Engineer: What is the starting design, and how does it sit? The target is the phosphocarrier protein HPr from Xenorhabdus: MIEYSVVVTAPSGLHTRPSAQLCNLAKTYNGTIEIISGDKSANLKSMFKIISMGIKSGMEVTIRVEGENEEEMAQSVVELIRNIKE

The binder is a nanobody: QLQLQESGPGLVKPSETLSLTCTVSGGSIGGSYAIWSWIRQPPGKGLEWIGHIYYLGITIYNPSLENRVTISVDTSKNQFSLKLSSVTAADTAVYYCARLRVTRRADRYYDYRGQGTLVTVSS

Folding the sequences together gives this model.
């Protein structure tokens, strides 16, 4: 199990389109992958659960990954979050 | 040991499309969650990020180039490619393909990088 952290830079936070991009990447992963913000967490494979977390621009999130190649998967997710510009 | 090698024409005419391929050996693009990148260094300038591609074809481009850039992957050939359309002299640079890594604090670095290929845009 590994955790990586990143600040959300998307101007509107993790709304519909950023959440869909994250979910599409996460669905390729056979292991467990979660996004954590404060007391809330969601399975990154569930687009609507990500949206309902209400993650806004400037918030720091933690990506928790457990499984095969967990470090590479965590790196890919945080890099995608960092580069979302919408 | 992973190796990356750029290939493609070294001379491109203005307004045409620059096309490069990176061949990956000693490892596989398919089934990897790694991030594959194109970067360039114009003469007398620092490195400029062009874009990334993930295994599944998800792409992220430098906003300054995004209207002209296409990055694609062919897992059957273990290759990823760059196309940059409507080139001008400002696109003359040494082009590198690389594998991007990210620290736990989201700092970027390239752990494997090709030797680079000069592409000159000239009439």
């Amino acid at each position: 199990m590994i955790e990586y952290s990143v600040v959300v830079t998307a101007p509107s936070g993790l709304h519909t389109r950023p959440s869909a991009q994250l979910c599409n990447l996460a669905k390729t992963y056979n292991g467990t992958i979660e996004i954590i913000s404060g007391d809330k967490s969601a399975n990154l494979k569930s687009m609507f659960k990500i949206i309902s977390m209400g993650i806004k621009s400037g918030m720091e999130v933690t990506i928790r990954v457990e499984g095969e190649n967990e470090e590479e998967m965590a790196q890919s997710v945080v890099e995608l979050i960092r580069n979302i510009k919408e | 040991q992973l190796q990356l090698q750029e290939s493609g024409p070294g001379l491109v005419k203005p307004s045409e499309t620059l096309s490069l391929t990176c061949t990956v050996s000693g490892g596989s693009i398919g089934g990897s969650y790694a991030i594959w990148s194109w970067i360039r260094q114009p003469p007398g300038k620092g490195l400029e990020w062009i874009g990334h591609i993930y295994y599944l074809g998800i792409t992220i481009y430098n906003p300054s180039l995004e209207n002209r850039v296409t990055i694609s992957v062919d897992t059957s050939k273990n290759q990823f490619s760059l196309k940059l359309s409507s080139v001008t002299a400002a696109d003359t640079a040494v082009y590198y393909c690389a594998r991007l890594r990210v620290t736990r604090r989201a700092d970027r670095y390239y752990d494997y990088r090709g030797q680079g290929t000069l592409v000159t845009v000239s009439s």

Analyst: All structures and binding outcomes here are computed predictions, not measurements. Numbering runs sequentially along each chain, with no antibody scheme. The nanobody lies mainly against HPr's helices. Its CDR1 residue Y33 sits among target T28, Y29, N69, E72 and M73, CDR2 covers target L25 and L80, and CDR3 runs past target Q75 and R82 to a strand. All three loops meet target E79.

Engineer: The first round swaps binder I to N at position 35 and R to Y at position 108. I35 rests against target S76 and E79. R108 forms a salt bridge with target E79, hydrogen-bonds to N83 and lies near the like-charged R82. Would you expect this to help engagement?

Analyst: No, it should hinder engagement greatly. No reliable pose emerges, so contacts cannot tell us which swap is responsible.

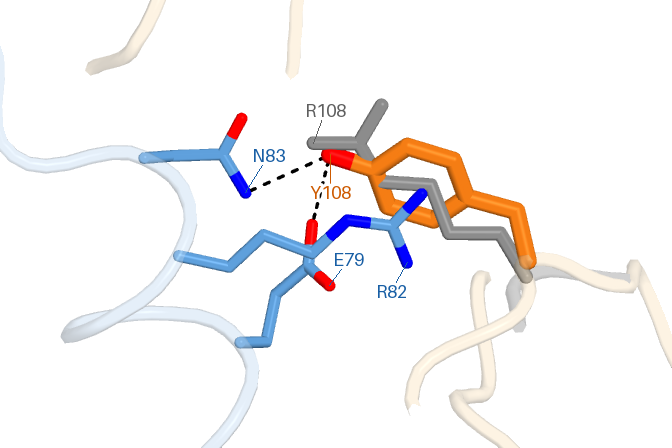
R to Y at position 108 beside target E79, R82 and N83, with the old side chain gray, the new one orange and the target blue. Here and below, any dashes link polar atoms that lie close in one sampled model; the description keeps to bonds found in a majority of the models.

Engineer: Next come R to T at position 104 and R to W at position 108. Binder R104 touches target Y4 and pairs backbones with S5, while R108 bridges to target E79. Does binding get worse or better?

Analyst: Worse, most likely. The binder's placement is uncertain, and so is the cause.

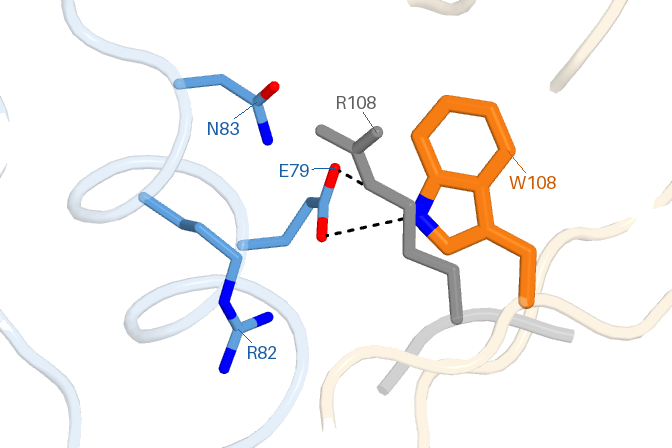
R to W at position 108, with target E79, R82 and N83.

Engineer: Take Y to N at position 33 with A to F at position 34. Binder Y33 covers the patch around target Y29 and M73, and A34 grazes target E72 and S76. Harmful or helpful?

Analyst: Harmful, by prediction. There is no dependable pose, but a small amide may be a poor substitute for a broad aromatic ring.

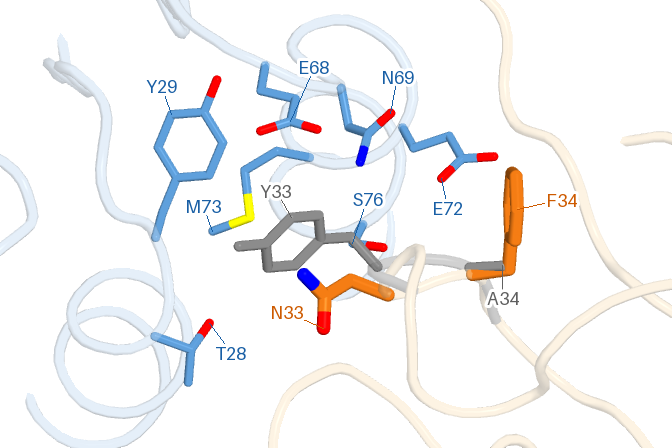
Y to N at position 33 and A to F at position 34, laid onto the earlier pose near target Y29, E72, M73 and S76.

Engineer: Do I to K at position 35 and R to K at position 99 damage the interface? Binder I35 meets target S76 and E79, and R99 only brushes target E72.

Analyst: Yes, predicted binding suffers badly. Lysine may be too long and charged for position 35, though that is a guess without a settled pose.

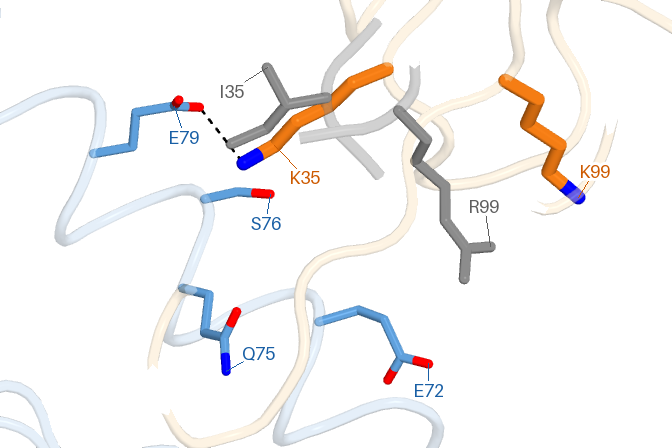
I to K at position 35 and R to K at position 99, with target E72, Q75, S76 and E79.

Engineer: Would you expect G to P at position 31 and Y to R at position 33 to help? Binder G31 just reaches target N69, at the edge of the patch under Y33.

Analyst: No, they should hinder engagement. The pose is unresolved. Losing the ring or stiffening the loop could each contribute.

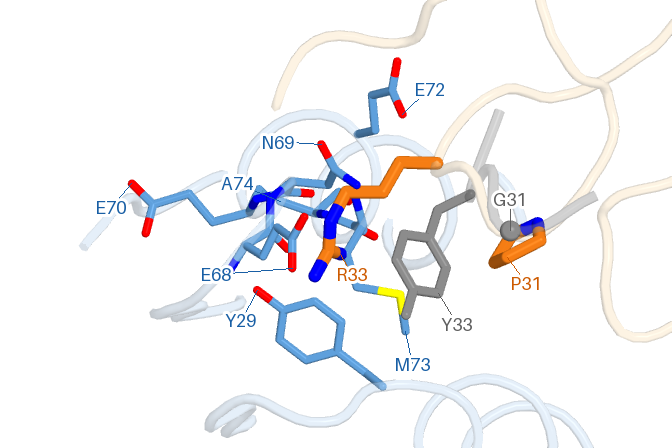
Y to R at position 33 and G to P at position 31, laid onto the earlier pose near target Y29, N69, E72 and M73.

Engineer: Now Y to T at position 54 and R to D at position 108. Binder Y54 lies against target L25, S76 and L80, and R108 pairs with target E79. Worse or better?

Analyst: Much worse, most likely. No clear pose results, but threonine offers less surface, and aspartate could repel target E79.

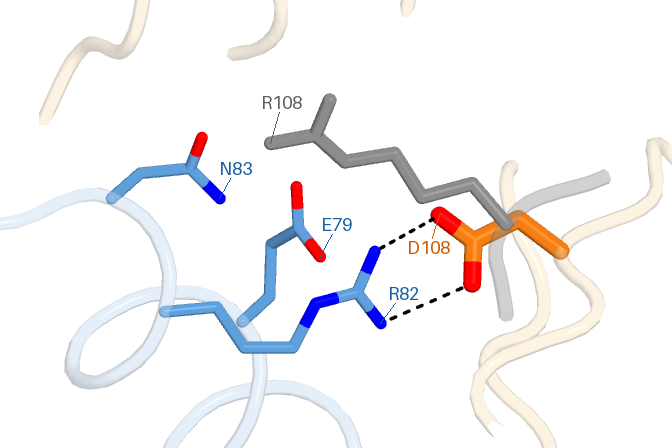
R to D at position 108, with target E79, R82 and N83.

Engineer: Are L to R at position 100 and A to W at position 106 harmful or helpful? Binder L100 touches target E79. A106 touches target V6, and its backbone hydrogen-bonds to R82.

Analyst: Very harmful, the prediction says. Both replacements are larger, so crowding is plausible, but there is no trustworthy pose to confirm it.

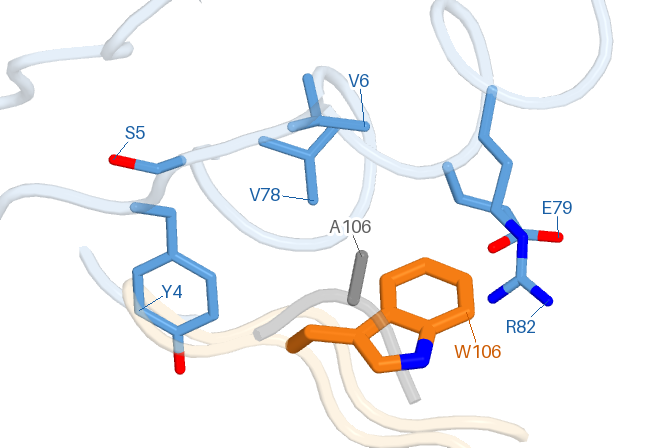
A to W at position 106, laid onto the earlier pose near target Y4, V6, V78 and R82.

Engineer: Do Y to F at position 33 and V to I at position 102 damage the interface? Binder Y33 hydrogen-bonds to the backbone of target T28, and V102 contacts target Q75, V78 and E79.

Analyst: No, predicted binding holds, though neither swap is kept. F33 loses target T28 and E72 but retains Y29, N69 and M73, suggesting the ring matters more than the hydroxyl. I102 loses target V78 but keeps its backbone bond to Q75. Binder R101 gains a salt bridge to target E72.

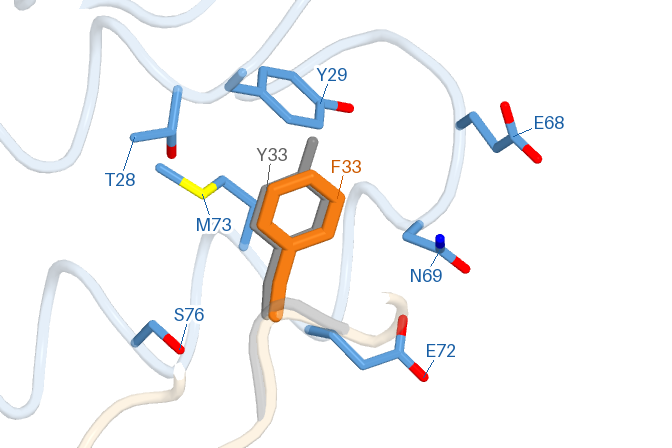
Y to F at position 33, with target T28, Y29, N69 and M73.

Engineer: Would T to V at position 103 and R to Q at position 108 help engagement? Binder T103 skims target Y4, and R108 meets target E79, R82 and N83.

Analyst: No, they should hinder it severely. With the placement in doubt, contacts don't explain the drop.

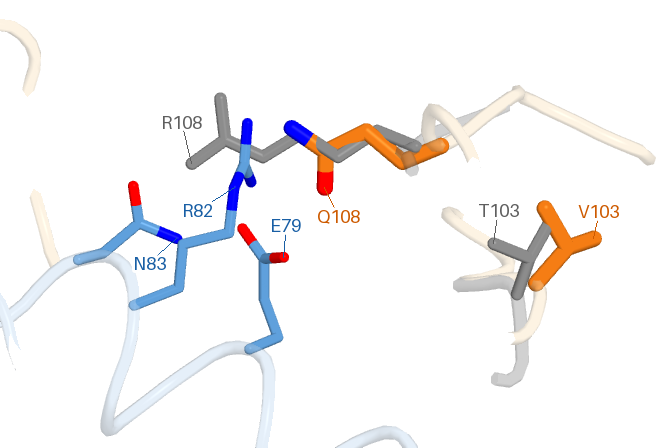
R to Q at position 108 and T to V at position 103, with target E79, R82 and N83.

Engineer: Consider I to T at position 35 and L to Q at position 56. Binder I35 leans on target S76 and E79, and L56 on target T28. Does binding get worse or better?

Analyst: Most likely neither, and the pair is set aside. T35 hydrogen-bonds to target S76, while Q56 bonds to target T28 and touches L25. These polar contacts may offset lost packing.

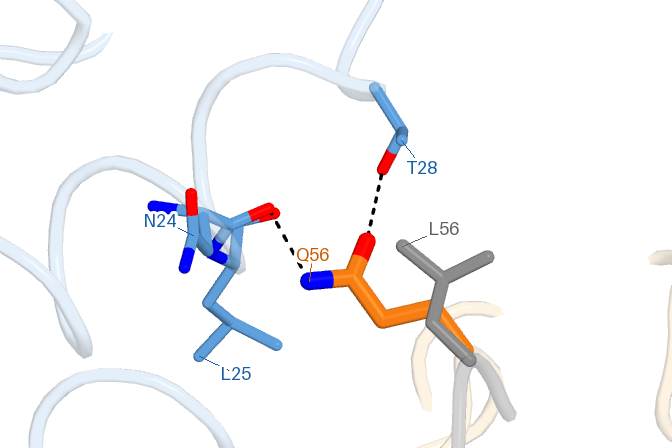
L to Q at position 56, with target N24, L25 and T28.

Engineer: What about I to M at position 58 and R to Y at position 104? Binder I58 touches target L25, and R104 lies along target Y4 and S5. Harmful or helpful?

Analyst: Roughly neutral in the prediction, so neither stays. M58 shifts to target L80. Y104 keeps both strand contacts, probably because backbone pairing needs no particular side chain.

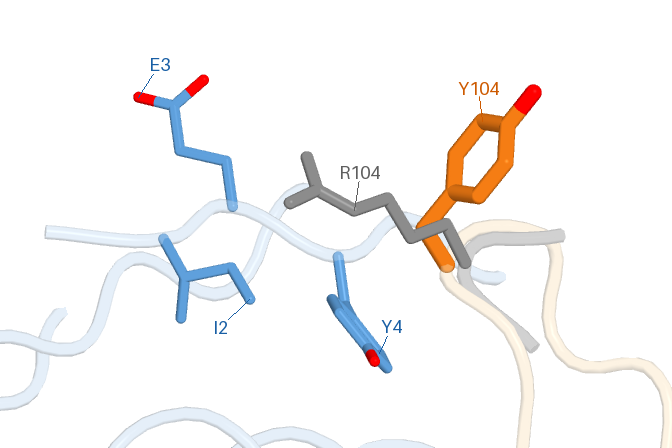
R to Y at position 104, with target I2, E3 and Y4.

Engineer: Does R to W at position 108 alone damage the interface? That arginine contacts target E79, R82 and N83.

Analyst: Yes, binding is expected to suffer. W108 touches and hydrogen-bonds to target E79 but loses the other two. Binder L100, R104 and A106 also lose contacts with target E79, S5 and R82, respectively, so the bulky ring may displace CDR3.

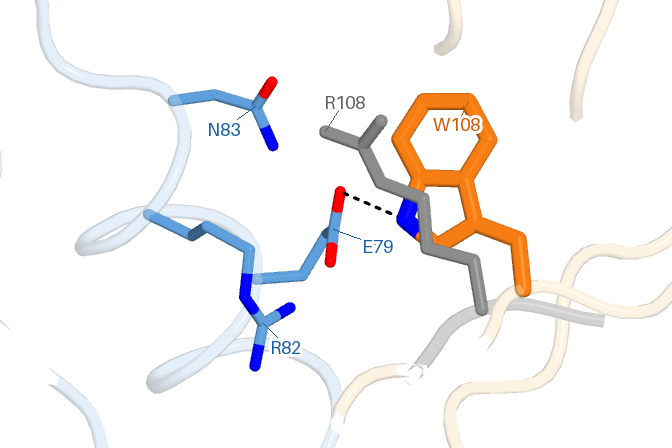
R to W at position 108, with target E79, R82 and N83.

Engineer: Would you expect Y to F at position 33 with R to N at position 101 to help? Binder Y33 bonds to target T28, and R101 both touches and hydrogen-bonds to target Q75.

Analyst: No, it should hinder engagement, leaving the start as the working design. F33 loses the T28 bond, and N101 keeps its bond but loses its packing. Since F33 is tolerated in another pair, suspicion falls on the shorter, uncharged N101, without proof.

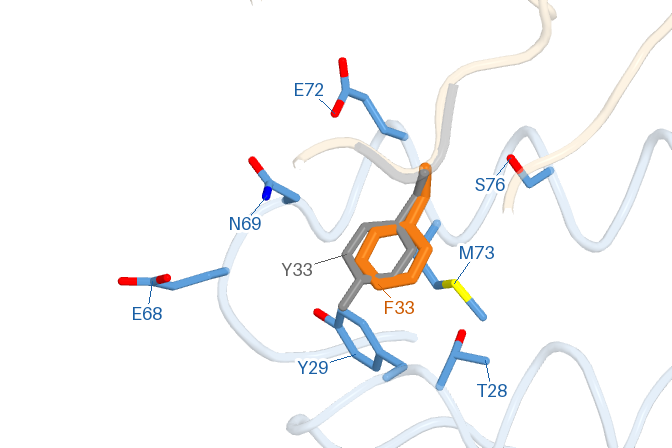
Y to F at position 33, with target T28, Y29, E72 and M73.

Engineer: Next are A to G at position 106 and R to L at position 108. Binder A106 meets target V6 and R82, and R108 sits by target E79, R82 and N83. Worse or better?

Analyst: Better, by prediction, and both join the working design. G106 has no lasting contact, and L108 only grazes target E79 and R82. Elsewhere some contacts go, while binder Y54 gains target E79, I58 gains target L80, and R101 bridges to target E71. A freer loop or less repulsion from R82 might help, but the contacts give no clear explanation.

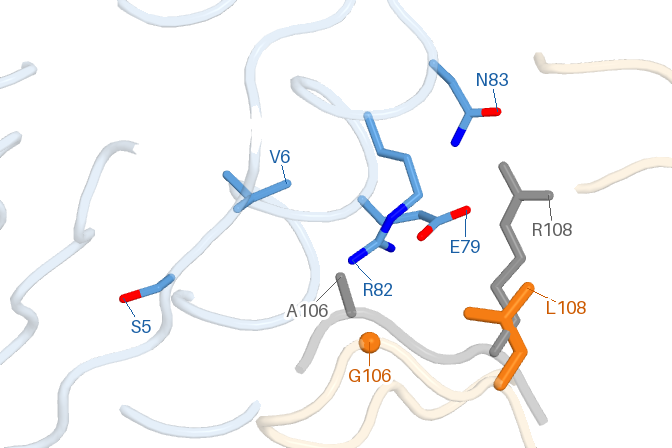
R to L at position 108 and A to G at position 106, with target V6, E79, R82 and N83.

Engineer: Is I to Y at position 58 harmful or helpful? In the working design, I58 rests on target L80.

Analyst: It is predicted to be helpful, and it is kept. Y58 holds on to target L80 and adds a hydrogen bond to N24. Tyrosine probably suits this spot by offering a ring to the leucine and a hydroxyl to the amide.

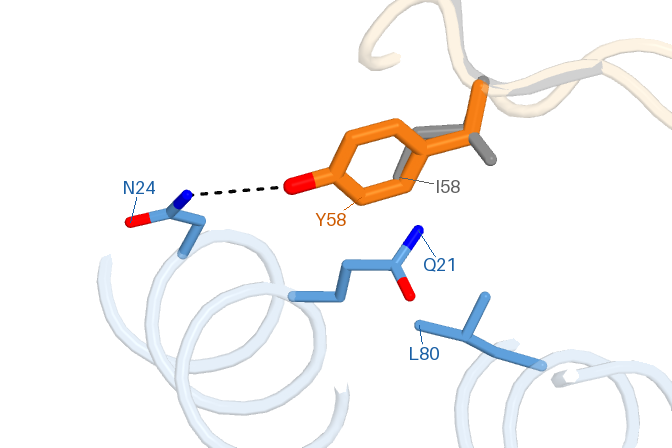
I to Y at position 58, with target Q21, N24 and L80.

Engineer: Do I to L at position 35 and L to R at position 108 damage the interface? Binder I35 contacts target S76 and E79, and L108 lightly brushes target E79 and R82.

Analyst: No, predicted binding benefits, and both carry forward. L35 keeps the same partners, while R108 restores the salt bridge to target E79, despite nearby R82. Binder H52 and Y54 gain hydrogen bonds to target E79 and T28, respectively. Charge pairing or leucine's shape could be responsible, but this round cannot separate them.

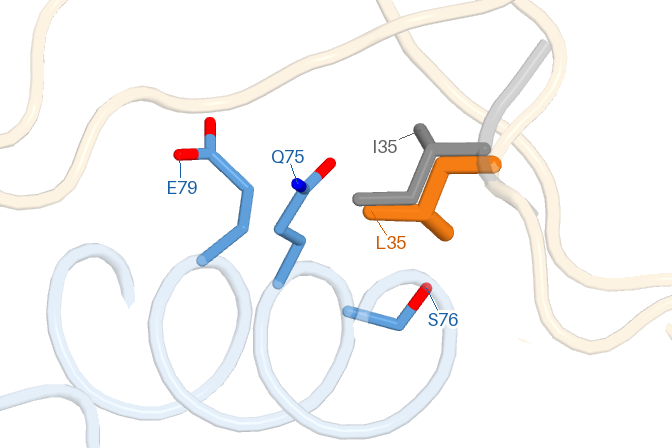
I to L at position 35, with target Q75, S76 and E79.

Engineer: Which design comes out best overall?

Analyst: The one carrying I to L at position 35, I to Y at position 58 and A to G at position 106: QLQLQESGPGLVKPSETLSLTCTVSGGSIGGSYALWSWIRQPPGKGLEWIGHIYYLGYTIYNPSLENRVTISVDTSKNQFSLKLSSVTAADTAVYYCARLRVTRRGDRYYDYRGQGTLVTVSS

Its predicted binding is far better than the start's, with moderate confidence in the interface. In this pose Y58 touches target N24 without the hydrogen bond, so that detail is tentative.

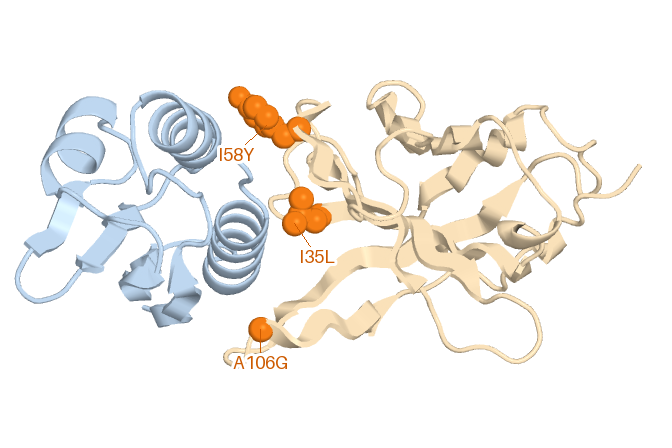
The final complex, with the target pale blue, the binder pale orange and the side chains that differ from the start as orange spheres.

Engineer: So what does this target want from a binder?

Analyst: The predictions favor an aromatic ring at binder position 33 against target Y29 and M73, and tyrosines at 54 and 58 near target N24, L25 and T28. Around target E79 they favor leucine at 35, alongside H52, L100 and R108. Arginine is not indispensable at 108, since leucine serves there alongside G106. Binder R99 and R101 supply positive charge for target E72, and position 106 seems best kept small.

They disfavor tryptophan at 108 most directly. With less certainty, because the swaps come in pairs, they also argue against tyrosine, aspartate or glutamine there, losing the rings at 33 or 54, asparagine or lysine at 35, shortening 101, and adding bulk at 100 or 106.